# Mutating a minibinder against a Listeria SseB C-terminal domain protein

The target was an enhanced serine sensitivity protein SseB C-terminal domain-containing protein from Listeria monocytogenes, possibly a single domain of it.

Target sequence: FLEEEMLNIKSGEQLSIGLPENVPRLLENNLITYFEKNQKINSAYLLQILRRQRDKSLLLVVDFNGGEDEFQRMVRELEMSITTEDIFEVISLDTDFSKEITEGKTPIYNKQ

The site comprised an exposed strand, its adjoining loop and a nearby helix. A 90-residue minibinder paired its second strand with the target's.

Starting design: SDEVVERARELRRRVKAEYEELKRRGDLEAFLRRWEEEYLPEALRIDAEARRIMREVPPEELEVENFIFIFELPNGWIGAYALPVVRLRR

Modelled complex:
Amino acid sequence: FLEEEMLNIKSGEQLSIGLPENVPRLLENNLITYFEKNQKINSAYLLQILRRQRDKSLLLVVDFNGGEDEFQRMVRELEMSITTEDIFEVISLDTDFSKEITEGKTPIYNKQ
Amino acid sequence: SDEVVERARELRRRVKAEYEELKRRGDLEAFLRRWEEEYLPEALRIDAEARRIMREVPPEELEVENFIFIFELPNGWIGAYALPVVRLRR
């Protein structure tokens, strides 16, 4: 599997990606709680996607030390453990794209 | 369809060259203006032609590849655009 499949940039789509302005404290806490329980997660970034038509979604970029099957299991577990009104997408920190959008940003979680 | 491919390649070359120059000079505002006023409108025209071809030619005779444009924005965000490029399958 290609990690880029987790973030689907459709043909002809324009988007911008950056740090979210307002993250619900409950969401952030739930994410960190999950990350602390999964030893294969080294770090994670929480970003925001704005699409041209003003649709908003959150994007989680995860530095994950495991295979694709394990990554997909992690995604399913994460989705079951949180509740959000925003569209929520998860990708791995292992492509040029994922590295470009996280460069210079502070992760919300680092494994100690 | 060769014409669409060449238009897309030329656009990519122009955008890359100007982005690199303006980023080096620290003038991403100028790049964003050129993107919005010139490059994106041209990309949308190429996209429209690619979509016309996709309606007229059976899918099994086409290859579709996205040219991905990625650039830093003045506000520190990352902008991205996916331009579909259509060519005849060999």

All structures and effects on binding are presumably reasonable estimates from computer prediction, not measurements. Every mutation was in the binder, and each variant was made from and compared with the best design so far.

## The strand pair and the target helix

The first variant combined p.Ile78His and p.Gly79Val in the pairing strand. Ile78 had backbone hydrogen bonding with target Ile17 and packed on Ile101, while Gly79 grazed Leu15 and Ser16. Predicted binding was enhanced, and both were kept. His78 retained those contacts and hydrogen-bonded to target Glu100, as did binder Tyr19, while binder Lys23 formed a salt bridge there. Val79 packed on target Gln14. Polar partners for Glu100 and valine's preference for strands may both have helped.

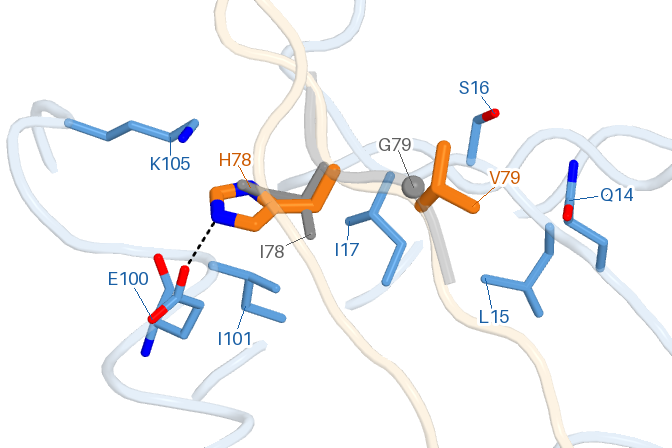
Mutations p.Ile78His and p.Gly79Val near target Gln14, Ile17, Glu100 and Ile101, with old side chains gray, new ones orange and target residues blue. Only one of the repeated predictions is pictured each time, with dashes for its possible hydrogen bonds; the text goes by what most predictions agree on, which may be fewer bonds.

As for p.Tyr19Lys and p.Glu72Leu, which replaced a hydrogen-bond donor to target Glu100 and a like charge near it, the binder ended up with worse predicted binding. Lys19 only brushed Glu100, Leu72 made no lasting contact, and binder Lys23 lost its salt bridge. These losses perhaps outweighed any relief of repulsion.

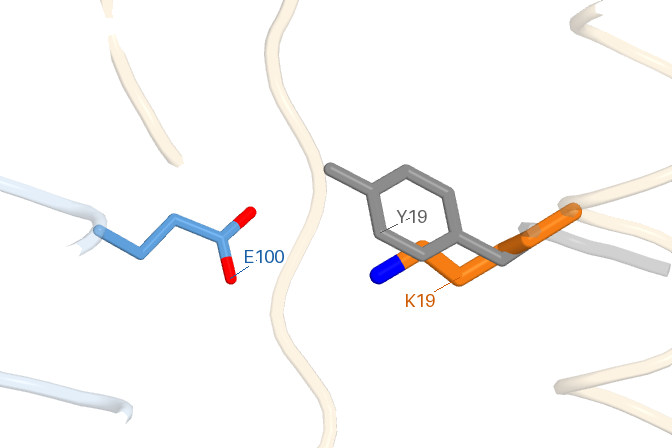
Mutation p.Tyr19Lys beside target Glu100.

Mutations p.Tyr19Glu and p.Asn66Thr replaced residues hydrogen-bonded to target Glu100 and Ser11, respectively. In this variant, the modelled hold was weaker. Neither new residue engaged the target, and binder Lys23 and His78 lost polar contacts with Glu100, possibly disturbed by the added negative charge.

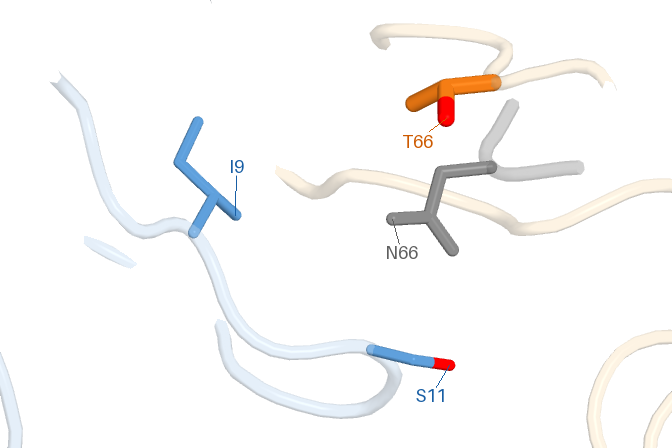
Mutation p.Asn66Thr near target Ile9 and Ser11.

Next came p.Asp47Leu and p.Glu72Pro, where Asp47 had skimmed target Gly12 and Glu72 lay near Glu100. It seemed that these left predicted affinity lower. Leu47 packed on Gly12, but binder Tyr19 and Lys23 lost their bonds to Glu100. Proline may have distorted the binder's first strand.

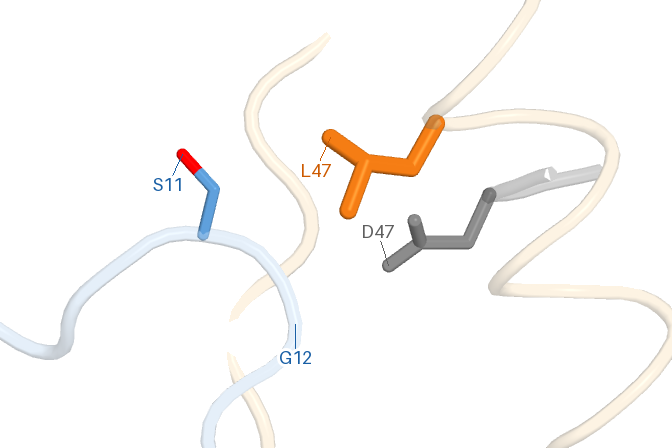
Mutation p.Asp47Leu near target Ser11 and Gly12.

Mutations p.His78Pro and p.Pro84Gly altered the contacts with target Ile17, Glu100 and Ile101, and with Ser11, respectively. Predicted binding was greatly weakened, and no reliable complex emerged. Proline lacks a backbone amide hydrogen, so Pro78 probably disrupted the pairing with Ile17.

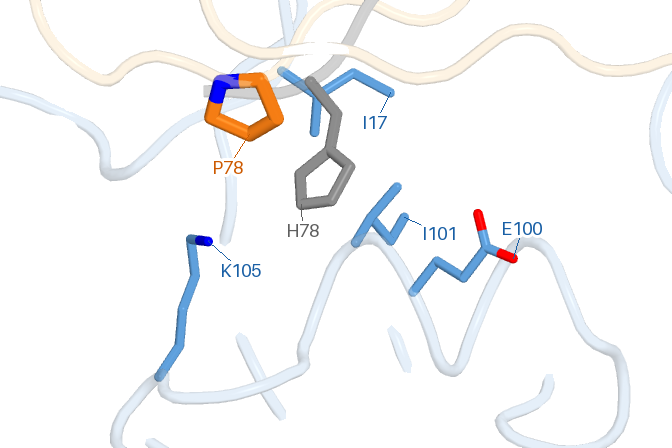
Mutation p.His78Pro near target Ile17, Glu100 and Ile101.

Here p.Ile70Leu was examined with p.Pro84Gly. Ile70 had rested on target Phe97 and Glu100, and Pro84 on Ser11. Computed binding was enhanced, and both were carried forward. Leu70 additionally reached target Leu2 and Ile101, suggesting a better fit to this hydrophobic patch, while Gly84's backbone hydrogen-bonded to Ser11. Binder Asp47 also bonded to Ser11, and Asn66 ceased to. The result further implicated Pro78 in the preceding variant.

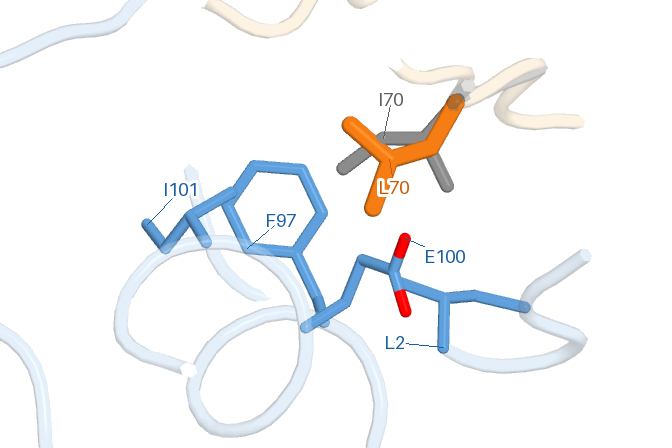
Mutation p.Ile70Leu among target Leu2, Phe97, Glu100 and Ile101.

## The target loop and the binder helices

As for p.Tyr19Asp and p.Tyr81Arg, Tyr19 by now lay against target Phe1, and Tyr81 across Gly12, Glu13 and Gln14. The binder ended up with far worse predicted binding and no dependable placement. Losing the flat ring over the target strand was a plausible cause, although Asp19 could have contributed.

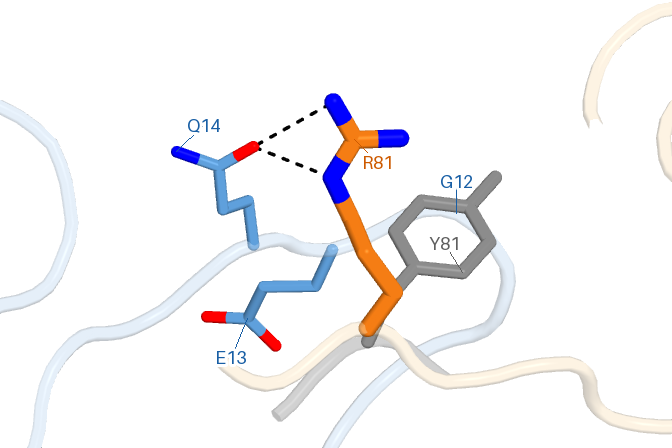
Mutation p.Tyr81Arg beside target Gly12, Glu13 and Gln14.

Mutations p.Tyr19His and p.Met54Glu replaced the tyrosine on target Phe1 and a methionine without lasting target contact. The modelled hold was stronger in this variant, which became the best design so far. Neither new residue steadily touched the target, and although binder Ile68 gained packing on target Glu4, the contacts did not explain the gain.

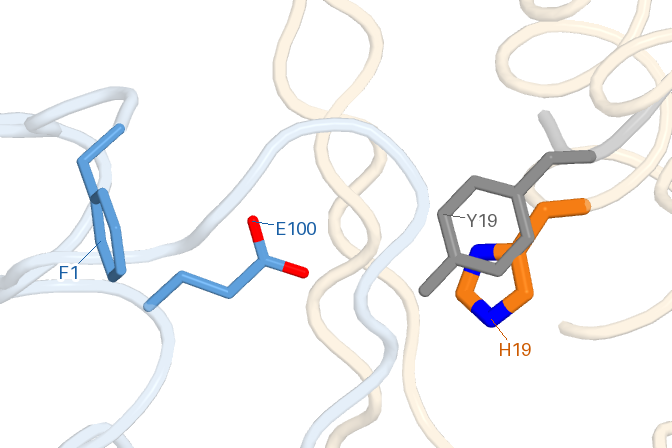
Mutation p.Tyr19His with target Phe1 and Glu100.

In p.Ile46Leu with p.Ala82Gly, Ile46 had no persistent contact, whereas Ala82 packed on target Leu2 and Ile9 and paired with the Gly12 and Glu13 backbone. Predicted affinity seemed to stay about where it was, and neither was kept. Gly82 preserved the pairing, and binder Ile68 moved onto Ile9, perhaps compensating for the missing methyl group.

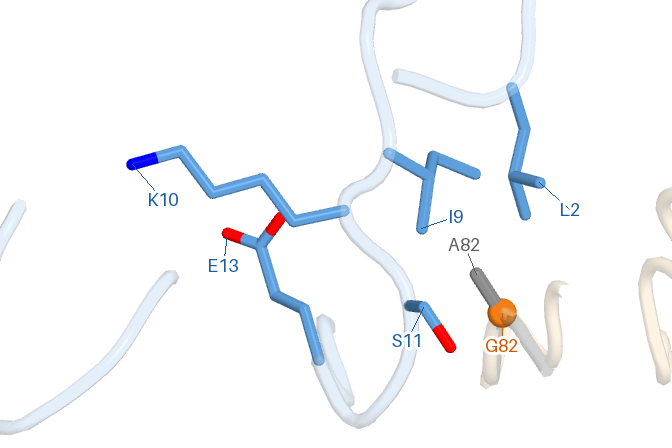
Mutation p.Ala82Gly near target Leu2, Ile9 and Glu13.

Mutation p.Ala82Gly was then paired with p.Arg51Glu, replacing a hydrogen-bond donor to target Ser11. Predicted binding was essentially unchanged, and the variant was set aside. Glu51 did not engage the target, suggesting that this bond was dispensable.

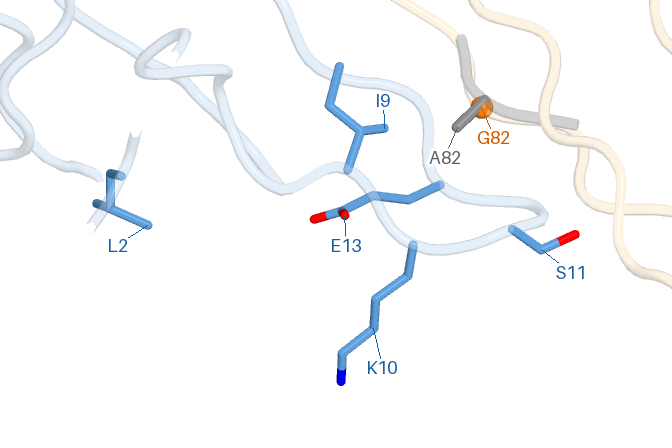
Mutation p.Ala82Gly beside the target segment from Ile9 to Glu13.

Here p.Asp47Arg and p.Ala80His were examined. Asp47 had hydrogen-bonded to target Ser11, while Ala80 paired with Leu15 and packed on Leu15 and Phe97. Computed binding was sharply diminished. Arg47 scarcely reached Ser11, and His80 traded Leu15 packing for Ile9. Binder Leu70 and Ala82 also lost packing, suggesting that histidine crowded a hydrophobic space.

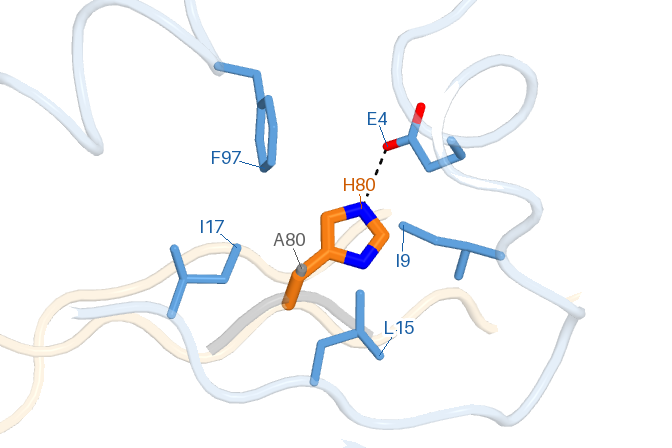
Mutation p.Ala80His among target Ile9, Leu15 and Phe97.

## The pairing strand and its neighbours

As for p.Trp77Ile and p.Ala82Asp, Trp77 had covered target Ser16, Ile17, Gly18, Gln48 and Leu50, and Ala82 had met Leu2, Ile9, Gly12 and Glu13. Predicted binding ended up far worse. Ile77 only grazed Ser16 and Ile17, probably being too small for this surface. Asp82 put a charge against Ile9 and lost the Glu13 pairing.

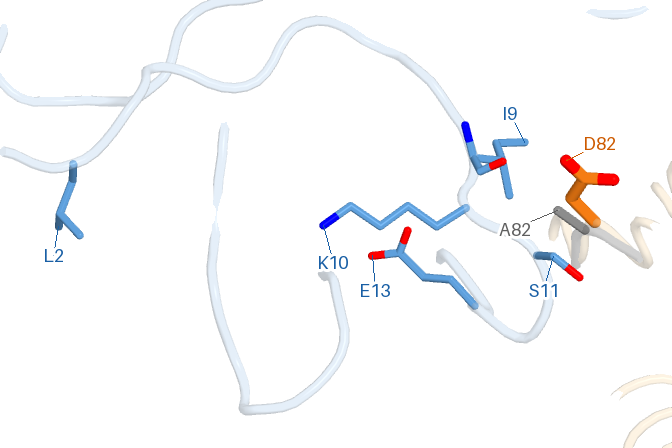
Mutation p.Ala82Asp near target Leu2, Ile9 and Glu13.

Mutation p.Glu18Ala, at a position without steady target contact, accompanied another p.Ala82Gly. In this variant, the modelled hold was about the same, and neither was adopted. Backbone pairing again survived, and binder Ile68 shifted from target Glu4 to Ile9.

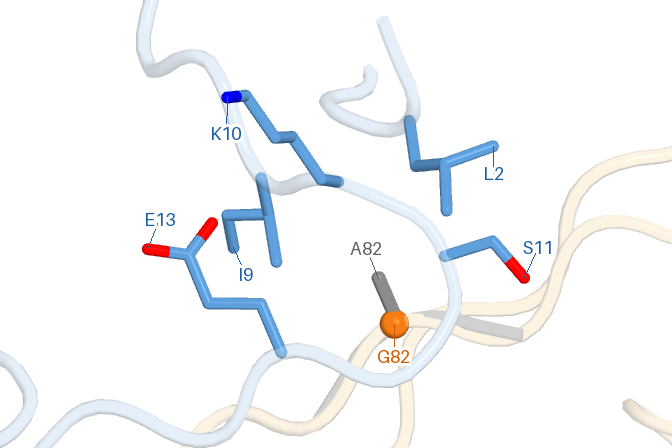
Mutation p.Ala82Gly with target Leu2, Ile9, Lys10, Ser11 and Glu13.

Mutations p.Ile68Arg and p.Ala82Lys replaced residues packed on target Glu4 and Phe97, and on Leu2 and Ile9, respectively. They seemed to leave predicted affinity level and were not retained. Arg68 formed a salt bridge with Glu4, and Lys82 lay along Glu4, Ile9, Lys10 and Ser11. These gains may have offset the lost Glu13 pairing and reduced packing on the target helix.

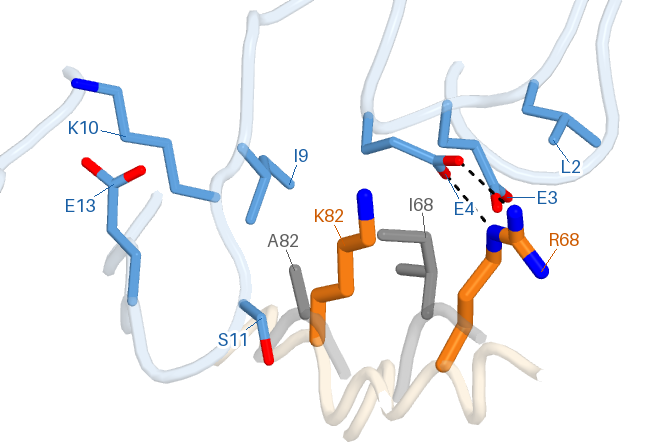
Mutations p.Ala82Lys and p.Ile68Arg near target Leu2, Glu4 and Ile9.

With p.Arg51Met and p.Phe71Met, Arg51 had bonded to target Ser11 and Phe71 had brushed Glu100. Predicted binding was greatly weakened. Neither methionine made lasting contact. Since Glu51 had been tolerated, Phe71 may have supported the binder's fold, but the contacts left the size of the loss unexplained.

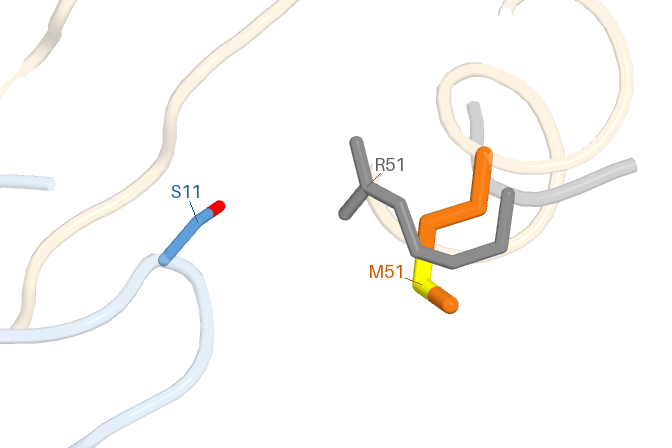
Mutation p.Arg51Met near target Ser11.

Here p.Trp77Val and p.Ala82Thr were examined, replacing the ring spanning target Ser16 to Gly18, Gln48 and Leu50, and the methyl against Leu2 and Ile9. Computed binding was sharply diminished. Thr82 kept its backbone pairing and Ile9 contact, whereas Val77 merely skimmed Ser16 and Ile17, pointing to the missing tryptophan.

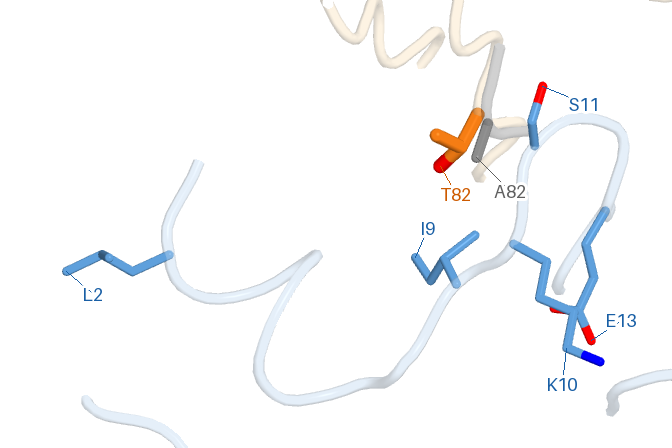
Mutation p.Ala82Thr near target Leu2, Ile9 and Glu13.

As for p.Trp77Leu and p.His78Ile, which replaced that ring and the histidine against target Glu100 and Ile101, predicted binding ended up far worse. Leu77 reached neither Gln48 nor Leu50, and Ile78 kept only its Ile17 pairing. Contact with both the target strand and helix had apparently loosened.

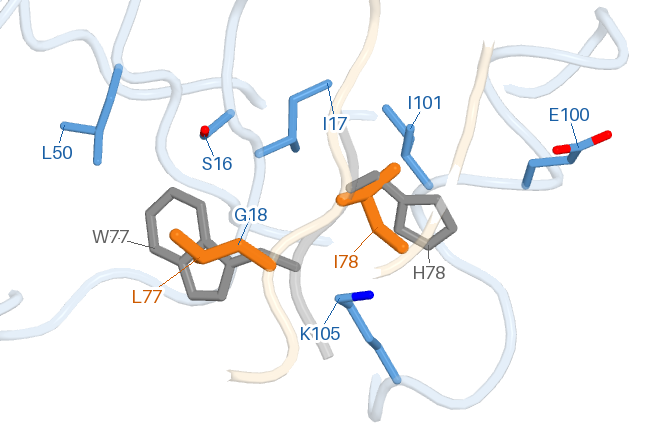
Mutations p.His78Ile and p.Trp77Leu near target Ile17, Leu50, Glu100 and Ile101.

Mutations p.Leu40Val and p.Tyr81Glu replaced a marginal contact with target Gln14 and the ring over Gly12 to Gln14. In this variant, the modelled hold was much weaker. Val40 lost contact and Glu81 hydrogen-bonded to Gln14, but binder Trp35 lost its Gln14 bond, and Asp47 and Arg51 their Ser11 bonds. Tyrosine may have organized this region.

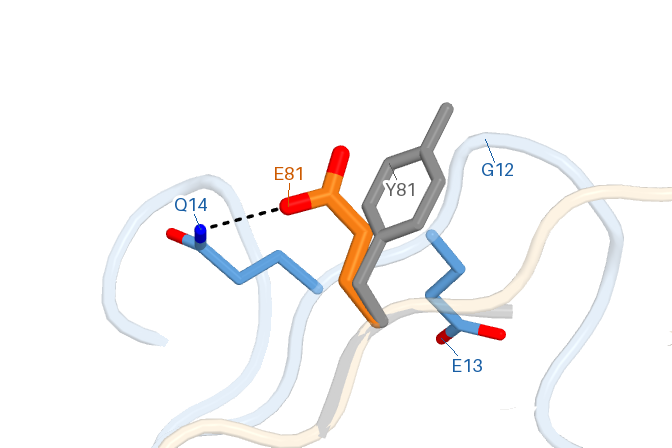
Mutation p.Tyr81Glu beside target Gly12, Glu13 and Gln14.

Mutations p.Ile68Asn and p.Tyr81Asn replaced the isoleucine on target Glu4 and Phe97 and the same tyrosine. They seemed to leave predicted affinity far lower. Asn68 lost Phe97, while Asn81 bonded to the Glu13 backbone and touched Gln14 but not Gly12. Small polar groups were apparently poor substitutes for broad packing.

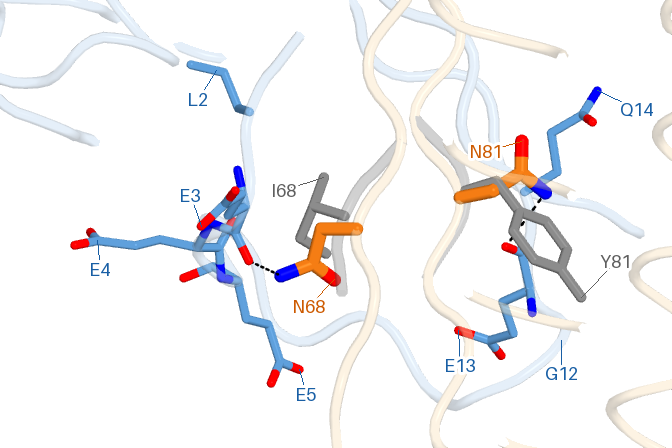
Mutations p.Ile68Asn and p.Tyr81Asn near target Glu4, Gly12, Glu13 and Gln14.

## The whole interface

The best design carried p.Tyr19His, p.Met54Glu, p.Ile70Leu, p.Ile78His, p.Gly79Val and p.Pro84Gly. It was predicted to bind far better than the starting design, through a confidently modelled interface.

Final design: SDEVVERARELRRRVKAEHEELKRRGDLEAFLRRWEEEYLPEALRIDAEARRIEREVPPEELEVENFIFLFELPNGWHVAYALGVVRLRR

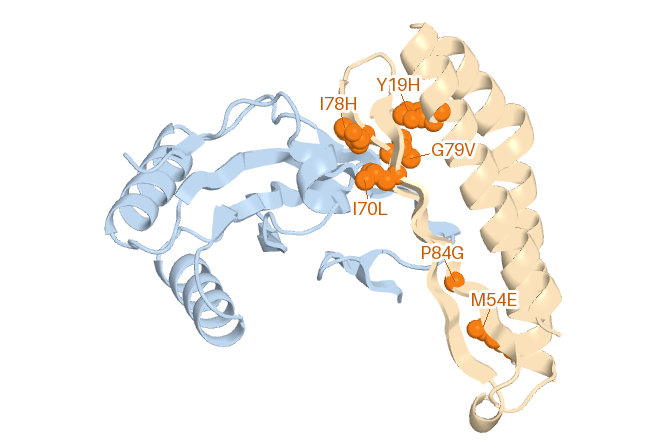
The final complex, with the target pale blue, the binder pale orange and side chains differing from the start as orange spheres.

Because mutations came in pairs, individual preferences remained inferences. The predictions favored a binder strand pairing through positions 78, 80 and 82 with target Ile17, Leu15, Glu13 and Gly12. They favored large aromatics along it: Trp77 over target Ser16 to Gly18, Gln48 and Leu50, and Tyr81 over Gly12 to Gln14. Between these, they favored His78 against target Glu100 and Ile101, Val79 on Gln14 and a small Ala80 on Leu15 and Phe97. Binder Leu70 suited the target helix, and Gly84 and Asp47 supplied hydrogen bonds to target Ser11, while position 82 tolerated glycine or, alongside Arg68, lysine.

The predictions argued against smaller aliphatic residues at binder position 77, charged or small polar residues at 81, bulk at 80, proline at 72 or 78, and replacing Phe71 without care.